Scientist: The target is a bacterial PIN-like domain-containing protein.

Target sequence: MRTNYVLIDFENVQPERLAVLAKDHFKILVFVGANQSKLVFDTVSVIQQLGDKAQYIKIAGSGPNALDFHIAFYIGQLAASDPTGFFHIISKDKGFDPLIQHLKDKKIFAARTEQVVREFR

Starting minibinder: MILLINVEYEKPDGIGSFLDIVESDDIDEEVINEAIEYFKERAISIILIAIDGDGVEVYEWERR

This is the structural model for those sequences.
């Protein structure tokens, strides 16, 4: 079974959409900025329902790209330890797109989308 | 089985995108075609990835 790593910029979380990730195929990392000390209860509730499939990563800085650099670092670590994994970046930052192309050139699946939905079925 | 559906679409300020996820016991060409038909009116491109254990099939659709 191939693992789908979903790396989420917390600012892009839509709580009603995350429940679809409550499957054994997914491992979710939710990146929270250094100055985000308050979380929306509905979002926290949904992430808690994901149980051990999800974890919070509180980053150690608040610079304009600090969160993005941490996401990129975790992708590198996970891809090295699990190169058959699929890597999904949930972010509006198109700055990831060159990294995604680099990963694809190395035969590592990676994609960026702005949100997760449940529309087709 | 898992079907991942990556959709790109036009919006006023550029290109938007989303990931739809379907879990099903059977994902065949008819399911793939239904997914394409569902999204194609709003999409500029669709990438579909069907995962069955370690098996992977990739399907692509683009607006001309």
């Amino acid at each position: 079974m191939r693992t789908n790593y979903v790396l989420i910029d917390f600012e892009n979380v839509q709580p009603e959409r995350l429940a679809v990730l409550a499957k054994d195929h997914f491992k979710i990392l939710v990146f929270v900025g250094a100055n985000q000390s308050k979380l929306v209860f509905d979002t926290v509730s949904v992430i808690q329902q994901l149980g051990d499939k999800a974890q919070y990563i509180k980053i150690a800085g608040s610079g304009p790209n600090a969160l993005d650099f941490h996401i990129a670092f975790y992708i590198g670590q996970l891809a090295a330890s699990d190169p058959t994994g699929f890597f999904h970046i949930i972010s509006k930052d198109k700055g990831f797109d060159p990294l995604i192309q680099h990963l694809k050139d190395k035969k590592i699946f990676a994609a960026r989308t702005e949100q997760v939905v449940r529309e087709f079925r | 089985m898992i079907l991942l559906i990556n959709v790109e679409y036009e919006k006023p300020d550029g290109i938007g995108s989303f990931l739809d996820i379907v879990e099903s016991d059977d994902i065949d060409e008819e399911v793939i075609n239904e997914a394409i038909e569902y999204f194609k009116e709003r999409a500029i491109s669709i990438i579909l990835i069907a995962i069955d254990g370690d098996g992977v099939e990739v399907y692509e659709w683009e607006r001309r």

Colleague: The structures and binding outcomes here are all computed, not measured.

Scientist: Binder V56, on strand 4, rests against target F86. Is predicted binding worse or better with V56T?

Colleague: Better, so this variant becomes the incumbent. Threonine keeps the F86 contact, while binder I15, I47 and I51 now reach target K94, F109 and F26, respectively. It adds a hydroxyl to a valine-like shape and may shift the fit, though the contacts give no direct explanation.

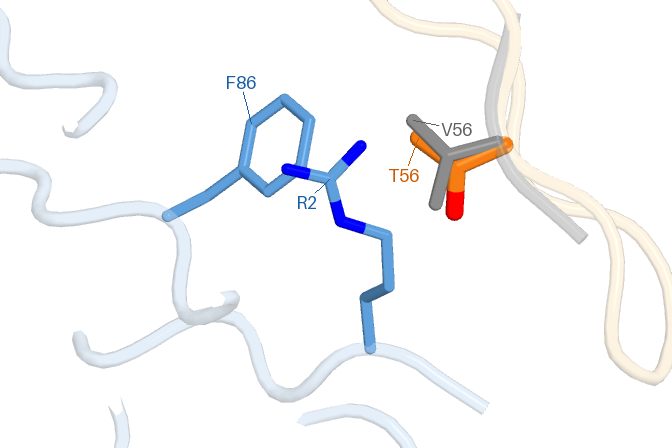
V56T near target R2 and F86, with the old binder laid onto the new pose; in close-ups the old side chain is gray, the new one orange and target residues blue. Throughout, dashed lines are the polar contacts of just the one model drawn; only those that persist from model to model count as bonds in the text.

Scientist: Binder I2 touches target K23 and F26, I21 meets target V20, L21 and V116, and E23 touches target V20 and pairs with K23. Will I2P, I21R and E23R let the binder engage more strongly?

Colleague: No, far less strongly in the prediction, with no reliable placement on the target. Proline can disrupt a strand, R21 brings charge to a hydrophobic patch, and R23 would face a like charge. Any could be responsible.

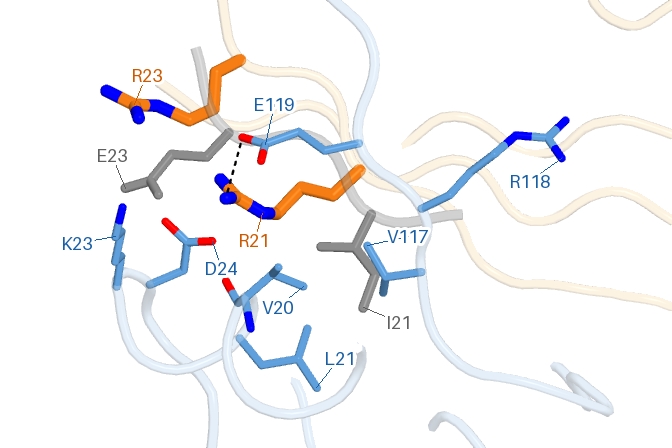
I21R and E23R with target V20, L21 and K23.

Scientist: Binder K11 forms a salt bridge with target E114, I21 sits on that hydrophobic patch, and F39 lies against target E119 and F120. Is the K11E, I21T, F39W variant a weaker or stronger partner?

Colleague: Much weaker, the model suggests, and its position is uncertain. Charge repulsion at 11, lost hydrophobic surface at 21 and crowding at 39 are all plausible, but can't be separated.

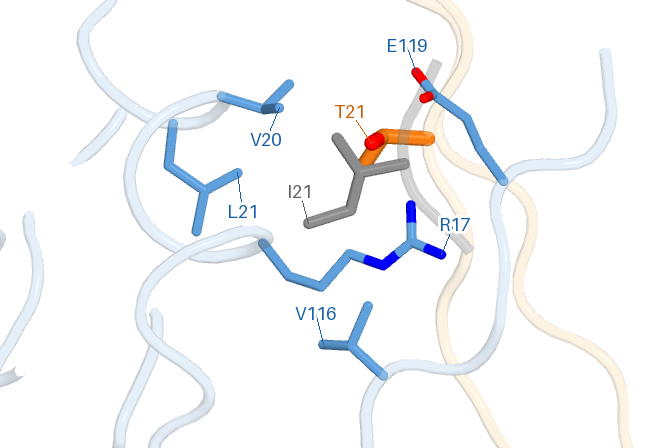
I21T with target V20, L21 and V116.

Scientist: Binder I15 makes a backbone hydrogen bond to target K94, R42 pairs with target E119, and I49 covers target F86 and F109. Gain, loss or no change from I15Q, R42N and I49R?

Colleague: A predicted loss. Q15 only grazes target K94 and E114, N42 has no lasting contact, and R49 keeps F109 but leaves F86. Losing both a salt bridge and hydrophobic cover probably contributes.

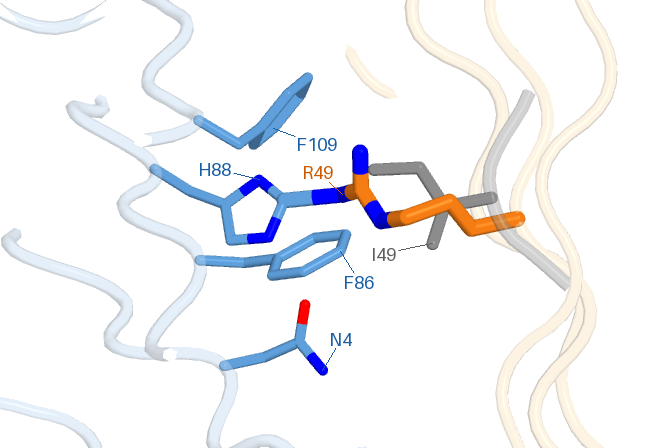
I49R with target F86, H88 and F109.

Scientist: Binder G16 skims target E114, E34 touches target F120 and pairs with R121, and I51 leans on target H25 and F26. Say whether G16H, E34D and I51H hurt or help.

Colleague: They help in the prediction, and all three join V56T in the incumbent. H16 lies against target E114 and hydrogen bonds to it, while H51 keeps target H25 and hydrogen bonds to N4. D34 retains F120 without the R121 salt bridge, and binder K11 loses its bridge too. The new hydrogen bonds may outweigh those losses, but no single replacement can take the credit.

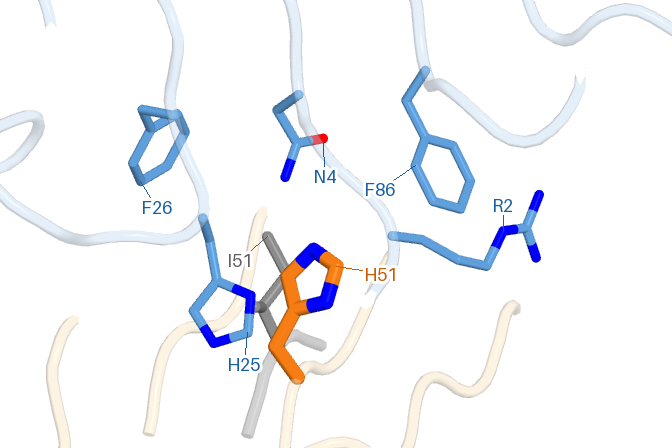
I51H with target N4, H25 and F26.

Scientist: Binder D34, on the helix, now touches target F120. Would ordering D34Y give me a better binder?

Colleague: No, an equivalent one by prediction, so D34 stays. Tyrosine keeps F120 and hydrogen bonds to the backbone of target R121, while binder D20 loses its side-chain packing against target E119. The position apparently tolerates a ring and doesn't need a charge.

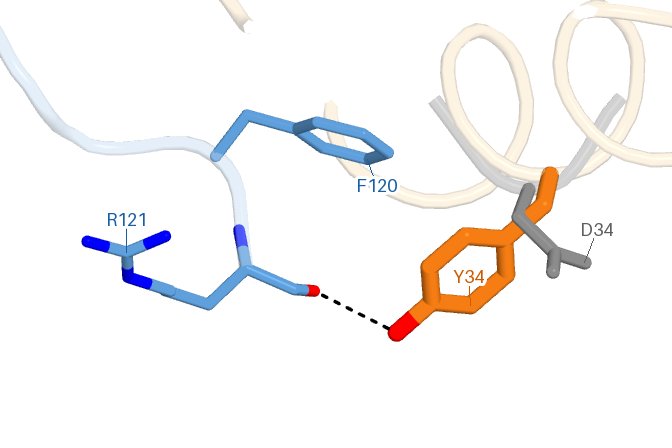
D34Y with target F120 and R121.

Scientist: On strand 2, binder S17 hydrogen bonds to the target backbone at R112 and E114, and L19 does so at Q115 and V117. Both touch target T113, and binder F39 touches target F120. Is binding worse or better with S17V, L19F and F39Q?

Colleague: Far worse, computationally, with no convincing bound arrangement. Valine lacks serine's hydroxyl, phenylalanine may crowd the paired backbones, and glutamine offers F120 a more polar neighbor. Their shares are unknown.

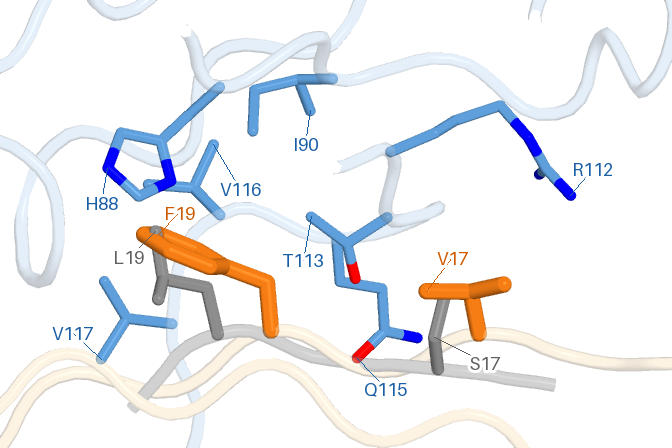
L19F and S17V with target R112, T113, Q115 and V117.

Scientist: Binder I2 touches target K23 and F26, L4 meets target N4, F26 and H88, and I49 covers target F86 and F109. Will I2L, L4M and I49L let it engage more strongly?

Colleague: No, the model expects much weaker engagement. L2 loses K23, but M4 and L49 keep their partners. Binder H51, T56 and V58 lose target H25, R2 and F86, respectively. All three replacements stay hydrophobic, so exact shape may matter, though these contacts hardly explain so large a drop.

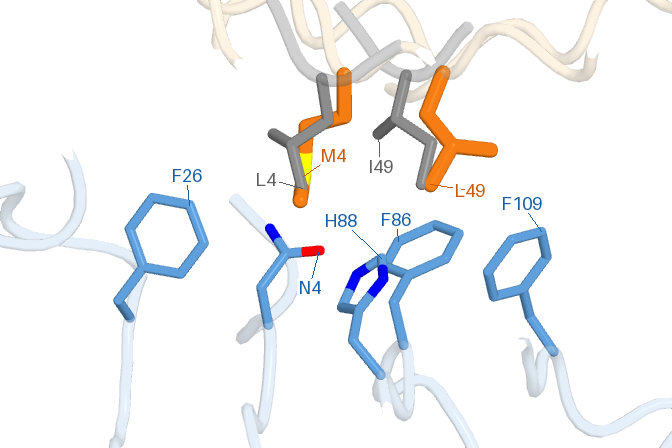
I49L and L4M with target N4, F26, F86, H88 and F109.

Scientist: Binder A35, on the helix, sits against target F120. Is the A35S variant a weaker or stronger partner?

Colleague: Much weaker, it appears from the prediction. Serine leaves F120 and only brushes target R121, and binder I5 and D34 lose F120 too. The ring seems to occupy a nonpolar niche where even a small hydroxyl is unwelcome.

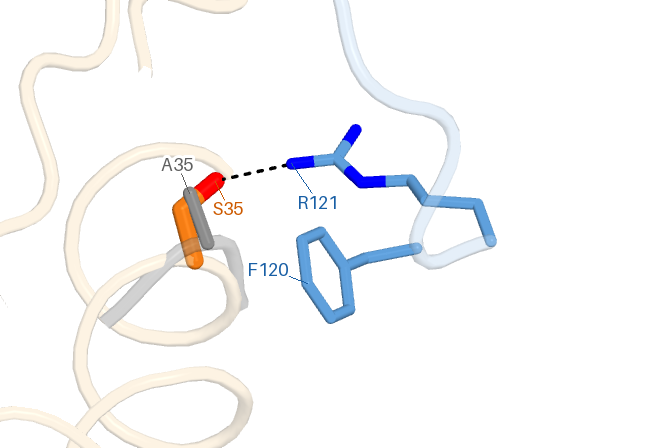
A35S with target F120 and R121.

Scientist: Take the same alanine against target F120. Gain, loss or no change from A35L?

Colleague: A computed loss, though smaller than with serine. Leucine holds no consistent target contact, binder I5 and D34 again lose F120, and binder S17 loses its backbone pairing with target E114. Leucine probably takes up room the ring needs.

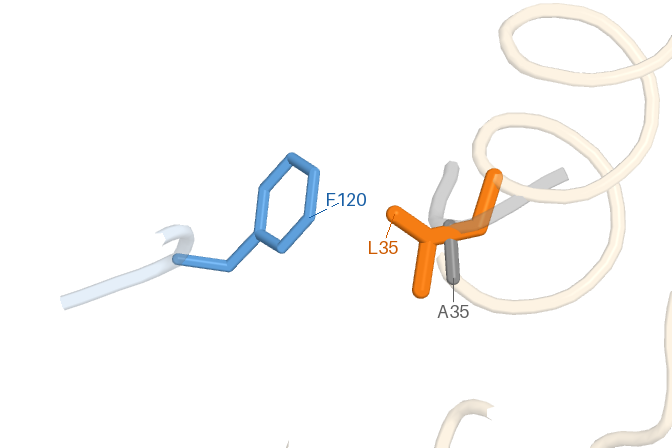
A35L with target F120.

Scientist: Binder D20 lies along target V117, R118 and E119 and hydrogen bonds to the backbone of E119 and F120. Say whether D20L hurts or helps.

Colleague: It is predicted to hurt. Leucine keeps the packing but not the hydrogen bonds, and binder I5, V22 and D34 all lose F120. The aspartate likely pins the target's tail so that the ring stays seated.

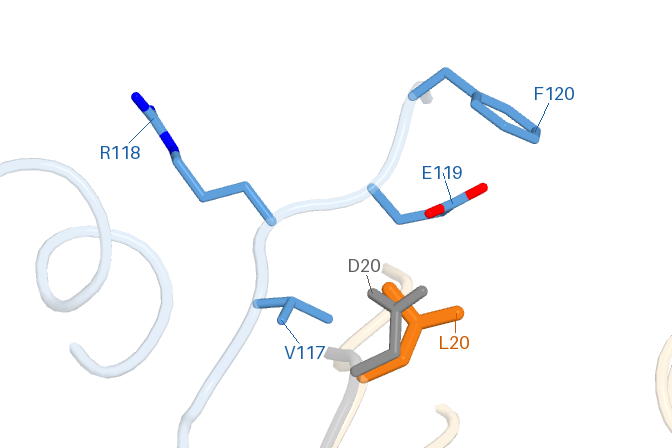
D20L with target V117, R118, E119 and F120.

Scientist: Binder S17 and L19 pair with the target backbone around T113, and V22 touches target F120. Would ordering S17Q, L19I and V22W give me a better binder?

Colleague: No, a far worse one by prediction, which the model can't place with assurance. Larger side chains at 17 and 22, or different branching at 19, might disturb the strand pairing or the F120 niche.

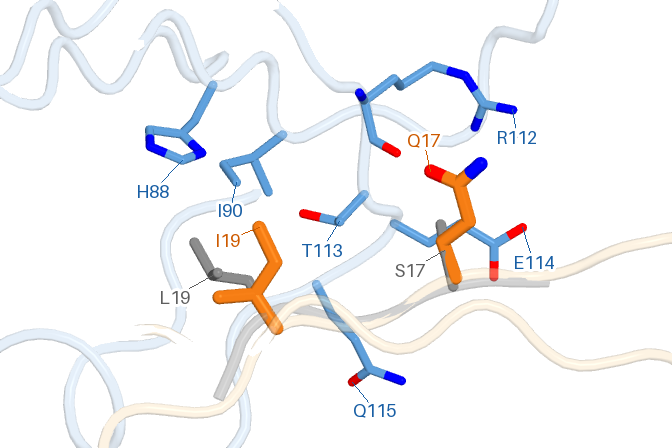
L19I and S17Q near target R112, T113, E114 and Q115, with the variant laid onto the earlier design's pose.

Scientist: Back to binder A35, beside target F120. Is binding worse or better with A35I?

Colleague: Worse, the model says. Isoleucine does touch F120, but binder D34 loses that ring and binder Y38 loses its packing against target E119. Together with serine and leucine, this suggests the position needs to be both small and nonpolar.

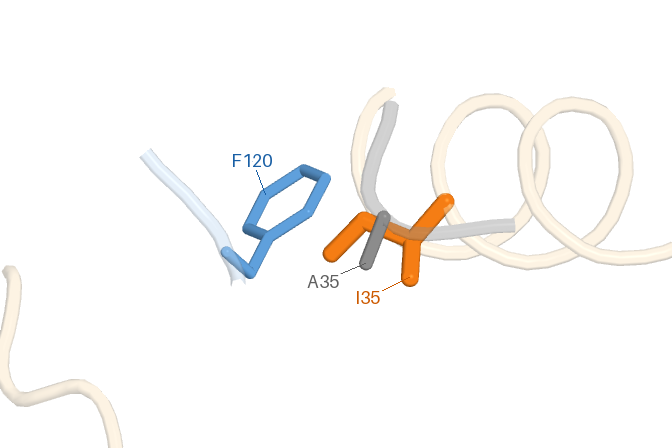
A35I with target F120.

Scientist: Binder I15 hydrogen bonds to target K94, while S17 and D20 hold the target backbone between R112 and F120. Will I15V, S17E and D20R let it engage more strongly?

Colleague: No, far less strongly as modelled, and no dependable complex emerges. E17 puts an acid near target E114, and R20 replaces a hydrogen-bond acceptor with a long cation. Both are suspects, but neither is isolated.

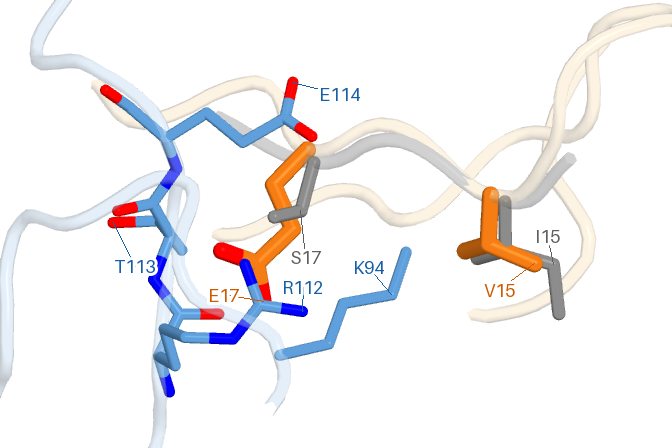
S17E and I15V near target K94, R112, T113 and E114, with the variant laid onto the earlier design's pose.

Scientist: In the incumbent, binder T56 touches target R2 and F86. Is the T56S variant a weaker or stronger partner?

Colleague: Apparently neither, in the prediction, so T56 stays. Serine keeps F86 and gives up R2. The methyl group seems dispensable, and the hydroxyl both residues share may be what valine lacked, though no hydrogen bond to the target appears.

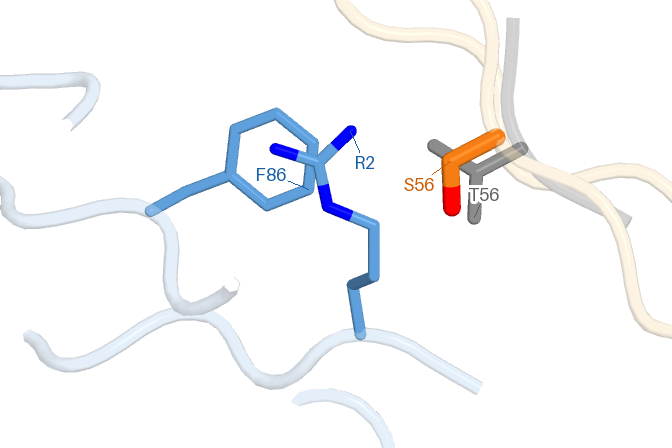
T56S with target R2 and F86.

Scientist: Consider binder D34 again, against target F120. Gain, loss or no change from D34A?

Colleague: A predicted loss. Alanine makes no stable contact, binder D20 and Y38 stop packing against target E119, and the backbone pairing of binder S17 with target E114 goes. Glutamate, aspartate and tyrosine all reach F120, so alanine is probably too short.

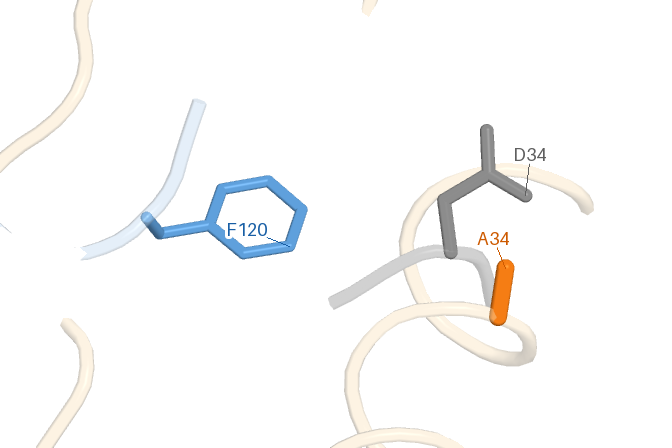
D34A with target F120.

Scientist: Binder L4, on strand 1, meets target N4, F26 and H88. Say whether L4M alone hurts or helps.

Colleague: It hurts, according to the model. Methionine keeps the same partners, and only the contact of binder T56 with target R2 disappears, which explains little. Branched leucine may fit better than a flexible chain. The drop is smaller than when I2L and I49L came along, so one or both probably added harm.

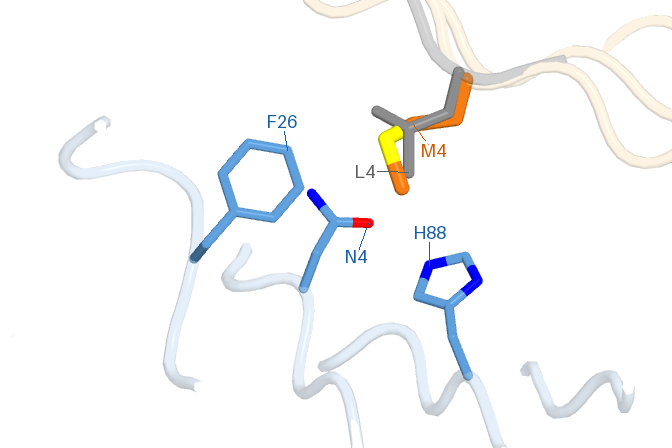
L4M with target N4, F26 and H88.

Scientist: Binder I21 now nestles against target V20, L21 and F26. Would ordering I21S give me a better binder?

Colleague: No, a far worse one is predicted, with no trustworthy docking position. This single replacement suggests that the patch needs a sizable hydrophobic side chain, which also fits the variants carrying arginine or threonine there.

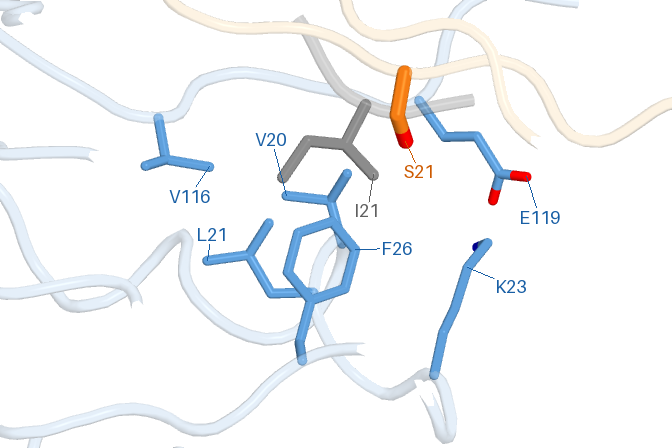
I21S with target V20, L21 and F26.

Scientist: Binder L4 meets target N4, F26 and H88, I15 hydrogen bonds to target K94, and I47 touches target F109. Is binding worse or better with L4M, I15F and I47Q?

Colleague: Worse, in the prediction. M4 keeps its partners and F15 keeps the backbone bond, but Q47 only skirts target F109 and A111. Since L4M is unfavorable by itself, the other two can't be clearly blamed.

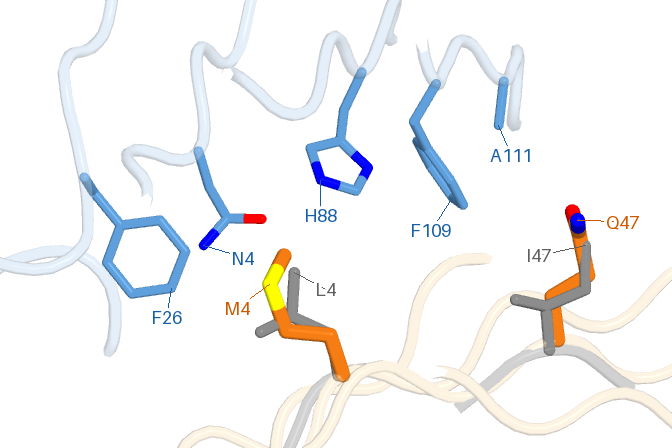
L4M and I47Q with target N4, F26, H88, F109 and A111.

Scientist: Which design comes out best overall?

Colleague: The incumbent with G16H, E34D, I51H and V56T. It is predicted to bind better than the start, and its modelled interface is confident.

Final sequence: MILLINVEYEKPDGIHSFLDIVESDDIDEEVINDAIEYFKERAISIILIAHDGDGTEVYEWERR

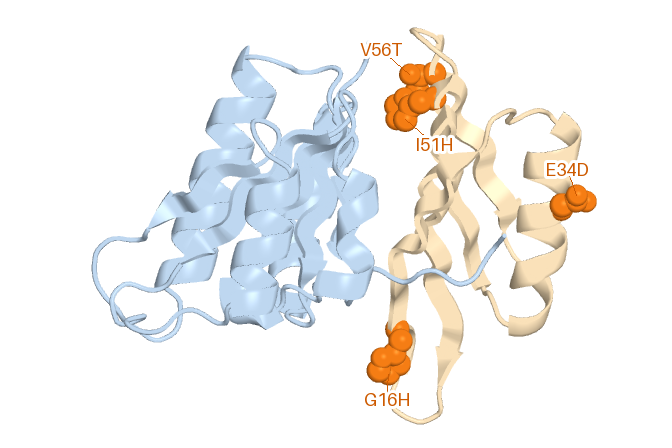
The final complex, with the target pale blue, the binder pale orange and side chains that differ from the start as orange spheres.

Scientist: What does this target want from a binder?

Colleague: The predictions favor a strand that pairs with the target backbone from E114 to V117, carried by binder S17 and L19, with D20 hydrogen bonding to the tail beyond. They also favor a snug niche for target F120, with small, nonpolar alanine at binder 35 and a side chain at 34 long enough to reach the ring.

Binder 21 should stay substantial and hydrophobic against target V20, L21 and F26, and leucine is preferred to methionine at binder 4. Threonine or serine suits binder 56, beside target F86. With evidence only from combined replacements, the predictions also favor histidines at binder 16 and 51, facing target E114 and N4, isoleucine at 49 over target F86 and F109, and arginine at 42 for target E119.

They argue against polarity at binder 21, a hydroxyl or extra bulk at 35, trimming 34 to alanine, and giving up the hydrogen bonds at 20. Even a replacement that keeps the same neighbors can weaken predicted binding.